Q: The target is pyridoxamine 5'-phosphate oxidase from Intrasporangiaceae: MTTIQSTGRSPAPVDHRGLDVLNLDDCLLRIASRPMGRVAFQDKGEVIVLPVNHVIDESTIAFRTRWDSTLAAAVNHESVTFQVDHYDPLQHTGWSVLVRGAADTVSDPAACARFEELLDVPWEGHPEETFWTAIRLQEVTGRELTSSRSECGCC

The starting design is an 86-residue minibinder: SKAKEKGKEVLEDMEELVEEMLKSDDEDAKKRAKRILKVLKKIYEKQSPENVNRIMLAPLSSNYAFVAKNFPDNLEKYEKIIAKLQ

In silico complex, binder last:
């Protein structure tokens, strides 16, 4: 009986720098694997970047937003960019995922309840001064730098 | 404006509901209920007519699970308040 090795990765092409290009499922797994990402949006002609503690539910990224933030005023079906990454400086491995999508306030209590269940660590401070914002994924790209490949080509 | 009238009605209903919630002996839950109302008042005062209802609805919806868990007897009234903004 042959034991199946569980390397698990779908094949992916590489870019011209030799980095693996992640497929959609791998991108979604990476987004789910980190508790914090960054959202970038335009406000009065300037690009603003803010850290957010996100969750992901199917093709929706969600995070709490303060009601008085520039983000709260800007998220009205506007296009935003979301980014999450990880890098291990000792092994020189890592990955980055970039998402473009439309951002809106979440008005459905059932959706908010699902996002609350997905959030592993409660937001510190005053969660009542926040609300859920959601980004619906439209374009997703990801890249990965791995530390090694099998070198066994002898025999 | 029509948007501001709806927002004012929601605040009045929330004031009554929070007064009922304050009968609870859970001090942390009561503090959060009072802060929800305070946030809604700030939104109503500071947001423009075209944004006020959307921004008020968002924290109400986001605090639904908190209300359902900590104030189940008040949930039906809370749901009616949310419905006024939808």
């Amino acid at each position: 009986m042959t034991t199946i090795q569980s390397t698990g990765r779908s094949p992916a092409p590489v870019d011209h720098r030799g980095l693996d290009v992640l497929n959609l499922d791998d991108c979604l797994l990476r987004i789910a694997s980190r508790p914090m990402g960054r959202v970038a949006f335009q406000d009065k002609g300037e690009v603003i970047v803010l850290p957010v503690n996100h969750v992901i539910d199917e093709s929706t990224i969600a995070f709490r937003t303060r009601w008085d933030s520039t983000l709260a005023a800007a998220v009205n079906h506007e296009s935003v960019t979301f980014q999450v990454d990880h890098y291990d400086p000792l092994q020189h491995t890592g990955w980055s995922v970039l998402v473009r999508g439309a951002a809106d306030t979440v008005s459905d209590p059932a959706a908010c309840a699902r996002f609350e269940e997905l959030l592993d660590v409660p937001w510190e401070g005053h969660p009542e001064e926040t609300f859920w914002t959601a980004i619906r994924l439209q374009e997703v790209t990801g890249r990965e730098l791995t530390s090694s490949r099998s070198e066994c080509g002898c025999c | 404006s029509k948007a501001k009238e709806k927002g004012k009605e929601v605040l009045e209903d929330m004031e009554e509901l929070v007064e009922e919630m304050l009968k609870s002996d859970d001090e942390d839950a009561k503090k959060r209920a009072k802060r929800i109302l305070k946030v809604l008042k700030k939104i109503y005062e500071k947001q423009s007519p075209e944004n006020v209802n959307r921004i008020m609805l968002a924290p109400l919806s986001s605090n639904y699970a908190f209300v359902a868990k900590n104030f189940p007897d008040n949930l039906e009234k809370y749901e009616k308040i949310i419905a006024k903004l939808q």

How does it sit?

A: Every structure and binding effect described here is a computational prediction, not a measurement. On the binder's second helix, Val39, Lys42, Ile43 and Lys46 gather around target Trp67, while Arg35 forms a salt bridge with target Glu128. On its third helix, Arg54 hydrogen-bonds to the backbone of target Val75, Ala58 and Pro59 meet target Phe131, and Ser61 and Tyr64 touch target Pro109.

Q: Say we put Glu5Lys/Ser61Ala into the binder. Gain, loss, or no real change?

A: A predicted gain, making this candidate the current lead. Ala61 gives up serine's hydrogen bond to the backbone of target Ser107 but still rests against that residue and Pro109. A methyl group may suit this spot, though Lys5, away from the interface, could also contribute.

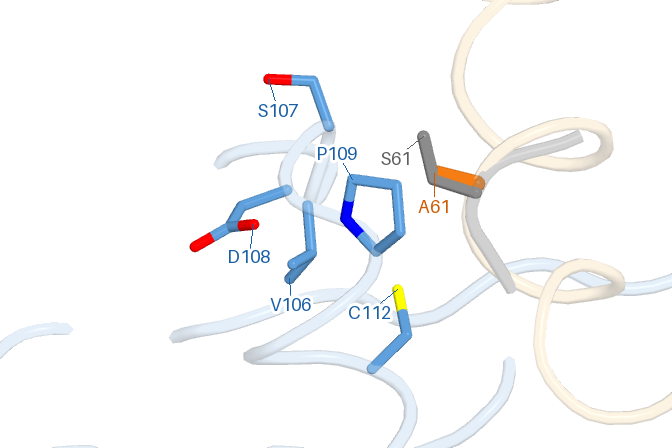
Ser61Ala near target Ser107 and Pro109, with the old side chain gray, the new one orange and target residues blue. Here and below, any dashes link polar atoms that lie close in one sampled model; the text goes by what most predictions agree on, which may be fewer bonds.

Q: Does Arg35Leu/Ala61Arg make it a weaker binder?

A: Yes, far weaker in the prediction. No reliable pose emerges, so the new contacts are unknown. Leucine cannot keep Arg35's salt bridge to target Glu128, and arginine may crowd Ala61's place beside target Pro109.

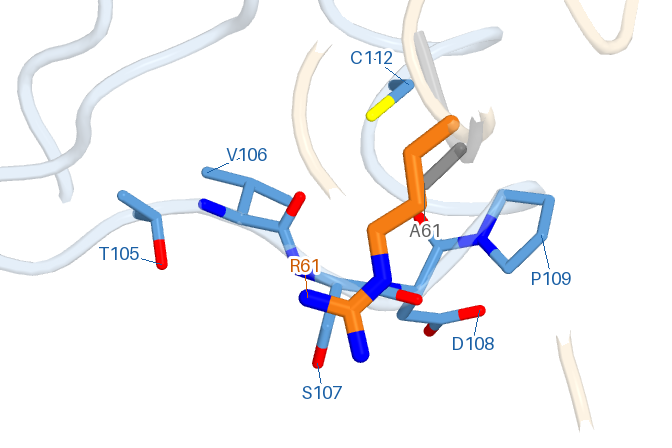
Ala61Arg, laid onto the earlier design's pose, near target Ser107 and Pro109.

Q: How does Val39Leu bind compared with the current lead?

A: It is predicted to bind much more weakly. Leucine touches target Trp67 and Glu129 as valine does, while binder Arg35 loses target His126. The longer side chain may shift the second helix, but the contacts hardly explain so large a drop.

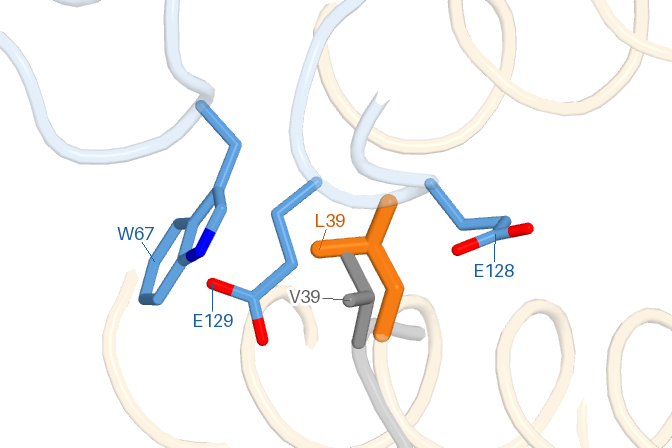
Val39Leu beside target Trp67, Glu128 and Glu129.

Q: Does Val39Leu/Arg54Gln outperform the current lead?

A: No, its modelled binding is far weaker. Leu39 keeps valine's partners, but Gln54 loses arginine's hold on target Val75, Asn76 and Thr105, and binder Pro59 leaves target Phe131. Since Val39Leu is costly alone, glutamine's share is unclear.

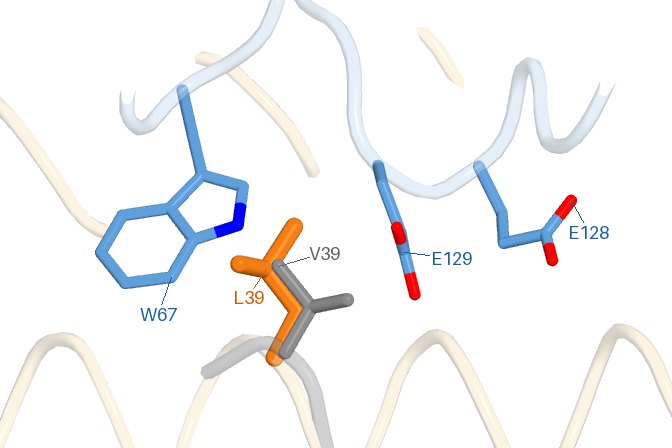
Val39Leu in this candidate, with target Trp67, Glu128 and Glu129.

Q: What's the verdict on Arg54Lys/Ile55Ala/Ala61Gln?

A: Unfavorable, with much weaker predicted binding. The binder has no dependable placement. All three replacements lie on its third helix: lysine may miss Arg54's bond to target Val75, alanine offers target Phe131 less surface than Ile55, and glutamine adds bulk near target Pro109.

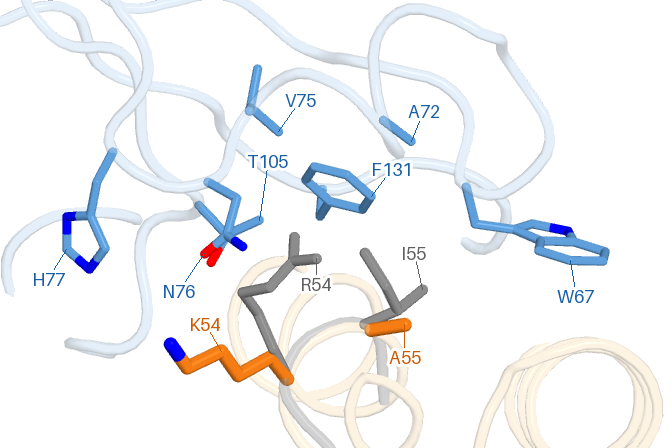
Arg54Lys/Ile55Ala, laid onto the earlier design's pose, near target Val75, Asn76 and Phe131.

Q: Suppose we introduce Glu76Pro. Gain, loss, or neither?

A: No real change is predicted, so the current lead stays. Proline can disrupt a helix, but neither residue makes lasting contact with the target from this fourth-helix position.

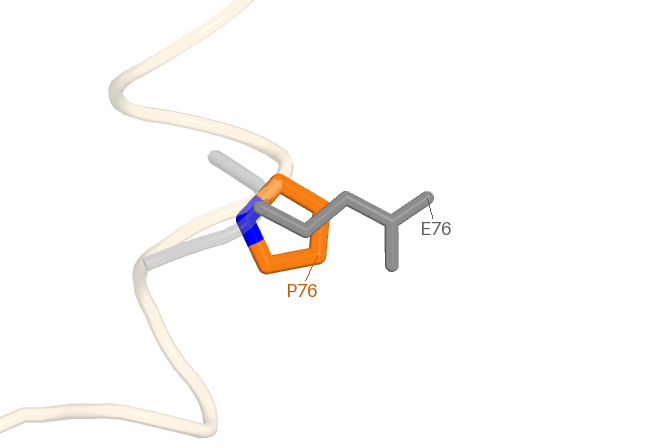
Glu76Pro, with no target residue close enough to draw.

Q: Would Arg54His/Ala61Leu weaken binding?

A: Yes, a large loss is expected. The pose is uncertain, leaving only inference: histidine may be too short for Arg54's bond to target Val75, and leucine too large for Ala61's place against target Ser107 and Pro109.

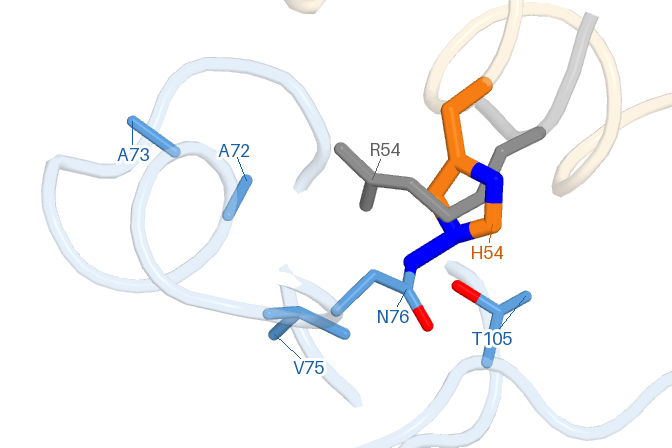
Arg54His near target Val75, Asn76 and Thr105.

Q: Describe how Arg32Gln/Ser62Asp compares with the current lead.

A: Its computed binding is weaker. Gln32, on the second helix, loses arginine's contact with target Glu128. Asp62, on the third, trades serine's hydrogen bond to the backbone of target Thr130 for a salt bridge with target Arg64. It also sits near target Glu116, whose like charge may offset that attraction.

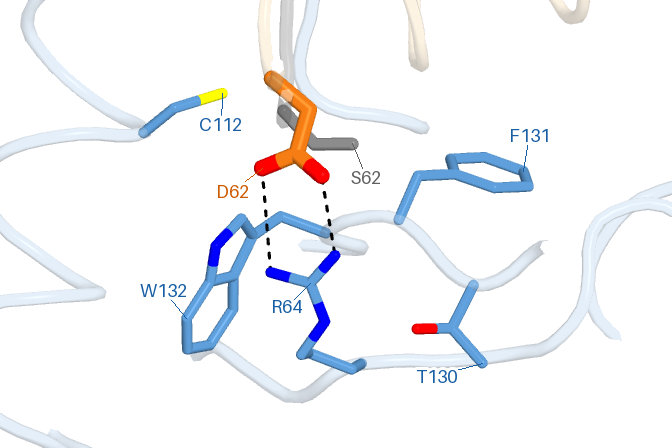
Ser62Asp among target Arg64, Thr130 and Trp132.

Q: Is it fair to say Ile43Val/Gln47Tyr/Ala61Val beats the current lead?

A: No, predicted binding is on par, and the candidate is not kept. Val43 preserves isoleucine's contact with target Trp67. In a binder loop, Gln47 only grazes that tryptophan, whereas Tyr47 hydrogen-bonds to its backbone and touches target Ala73. Val61 adds target Asp108 to alanine's partners, but binder Leu57 loses target Ser107. Gains and losses may cancel.

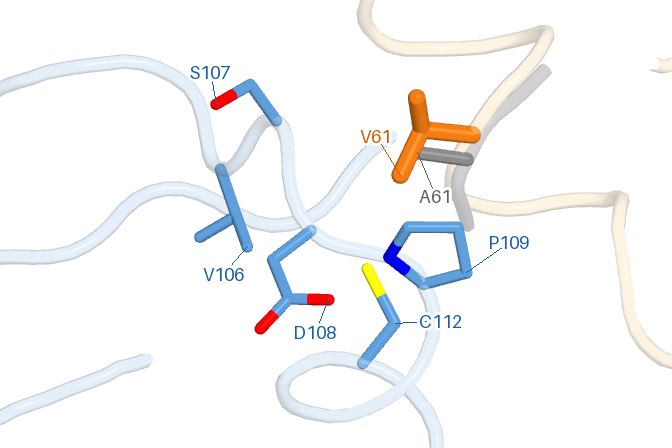
Ala61Val beside target Ser107, Asp108 and Pro109.

Q: What's the verdict on Ala58Leu/Ala61Ser?

A: Strongly unfavorable for predicted binding. Ser61 regains its bond to target Ser107, and Leu58 reaches that residue while keeping target Thr105 and Phe131. However, binder Arg54 loses target Asn76 and Thr105, and binder Pro59 loses target Phe131. Leucine may wedge the third helix away, though its effect is not isolated.

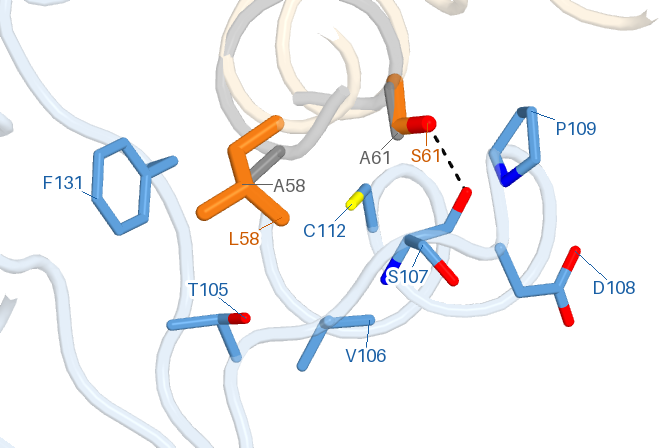
Ala58Leu/Ala61Ser near target Thr105, Ser107 and Phe131.

Q: Say we make Arg32Ala. Gain, loss, or no real change?

A: A computed gain, and this becomes the current lead. Alanine still touches target Glu128, while binder Arg54 gains a hydrogen bond to target Asn76 and loses target Thr105. Arg32 has no salt bridge to give up, so trimming it may spare the cost of ordering a flexible side chain.

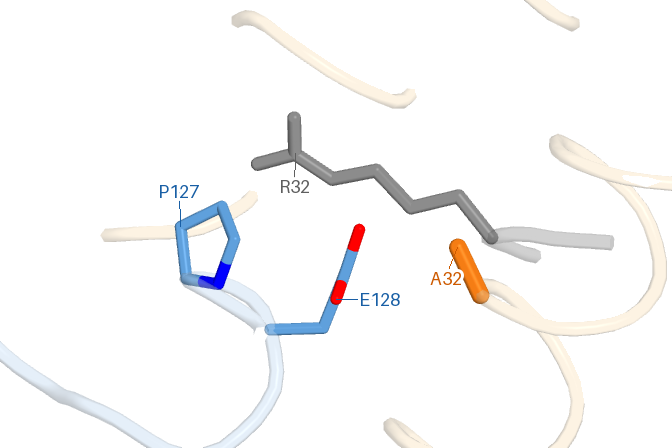
Arg32Ala beside target Pro127 and Glu128.

Q: Is the binder weaker with Val39Thr?

A: Not weaker, just about equivalent in the prediction, so the current lead stands. Threonine keeps target Trp67 but loses target Glu129. It has valine's size and branching, which may explain why it is tolerated where leucine is not.

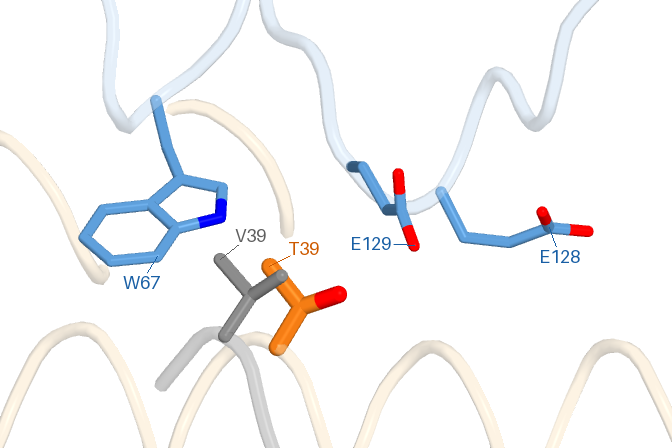
Val39Thr beside target Trp67 and Glu129.

Q: How does Ala32Tyr/Arg35His/Lys42Tyr compare with the current lead?

A: It is expected to bind far more weakly. Its placement cannot be trusted. In the current lead, these second-helix positions meet target Trp67, His126, Glu128 and Glu129. Mostly uncharged histidine probably forfeits Arg35's salt bridge, and either tyrosine might crowd the interface.

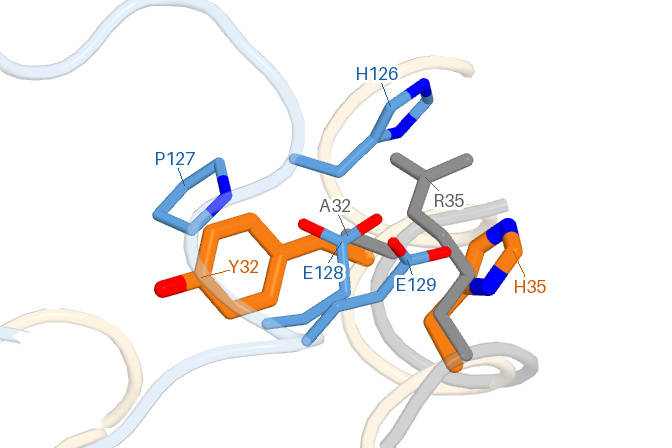
Ala32Tyr/Arg35His near target His126, Glu128 and Glu129.

Q: Does Arg35Glu outperform the current lead?

A: No, predicted binding falls steeply. Arg35 pairs with target Glu128, whereas Glu35 puts a negative charge beside both that residue and Glu129. Binder Ala32 and Ile36 also lose target Glu128. As a lone replacement, this is the clearest sign that the acidic loop favors a positive partner here.

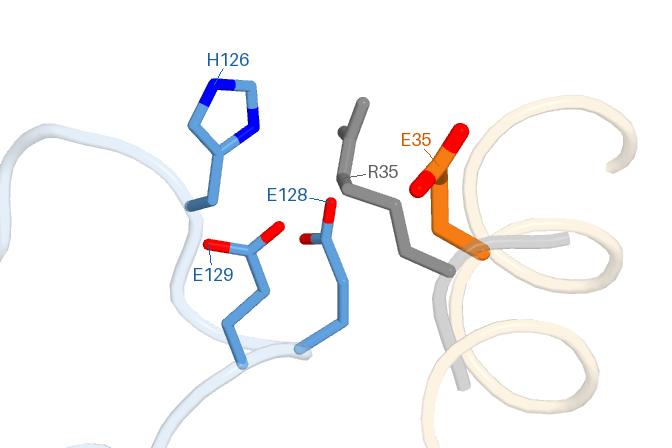
Arg35Glu beside target His126, Glu128 and Glu129.

Q: What's the verdict on Val39Thr/Pro59Asn/Ile82Met?

A: Favorable: predicted binding improves, giving a new current lead. Where Pro59 leans on target Phe131, Asn59 hydrogen-bonds to the backbone of target Glu128 and Thr130, which proline's side chain cannot do. On the fourth helix, Met82 settles against target Pro109, which isoleucine only brushes. Thr39 keeps valine's partners. Since Val39Thr alone is neutral, the other two are likelier sources of the gain, but they cannot be separated.

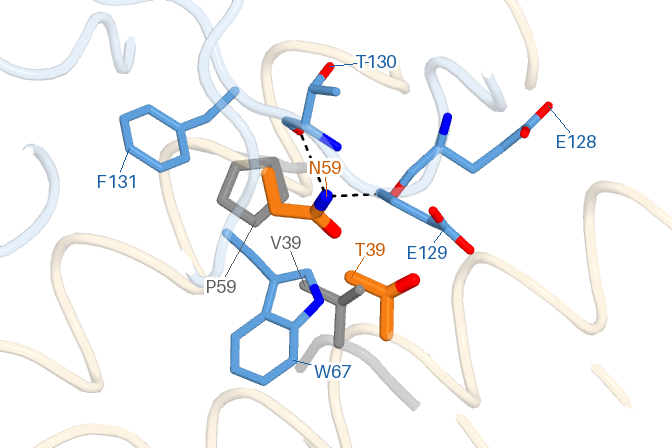
Val39Thr/Pro59Asn near target Trp67, Glu128, Thr130 and Phe131.

Q: Does Arg54Lys/Asn59Lys make a weaker binder?

A: Yes, weaker as modelled. Lys54 exchanges arginine's contacts with target Val75, Asn76 and Thr105 for a salt bridge to target Asp104. Lys59 keeps asparagine's backbone partners and adds target Pro127, but binder Ala32 and Asn63 lose target Glu128. The new bonds may not repay what they displace.

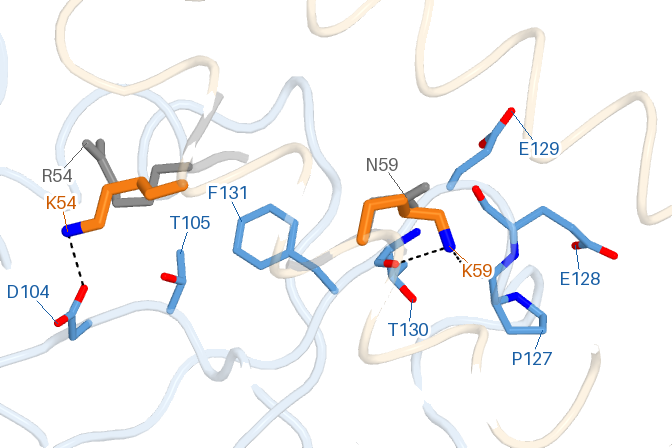
Arg54Lys/Asn59Lys near target Asp104, Pro127, Glu128 and Thr130.

Q: Which design is best overall?

A: The one carrying Glu5Lys/Arg32Ala/Val39Thr/Pro59Asn/Ser61Ala/Ile82Met. It is predicted to bind far better than the start, with a confidently modelled interface.

Its sequence is: SKAKKKGKEVLEDMEELVEEMLKSDDEDAKKAAKRILKTLKKIYEKQSPENVNRIMLANLASNYAFVAKNFPDNLEKYEKIMAKLQ

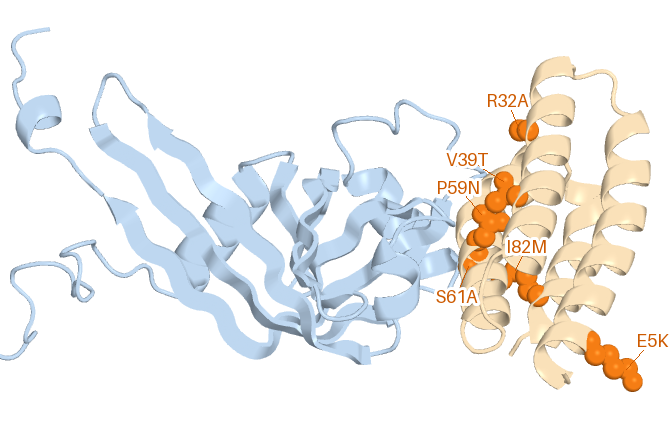
The whole final complex, with the target pale blue, the binder pale orange and side chains that differ from the start as orange spheres.

Q: What does this target want from a binder?

A: On the binder's second helix, the predictions favor Arg35 facing target Glu128, with a small alanine nearby at 32. Against target Trp67, they favor compact valine or threonine at 39, alongside binder Lys42, Ile43 and Lys46.

Elsewhere the evidence comes from combined replacements and is less certain. It favors Arg54 reaching the backbone of target Val75, Asn59 bonding to the backbone of target Glu128 and Thr130, and Met82 against target Pro109. Small side chains appear to suit the third helix's close approach: alanine at 58 by target Phe131, and alanine or valine at 61 by target Ser107.

The predictions argue most directly against glutamate at binder position 35 and leucine at 39. More tentatively, they discourage replacing Arg54, putting long side chains at 58 or 61, and placing a negative charge at 62.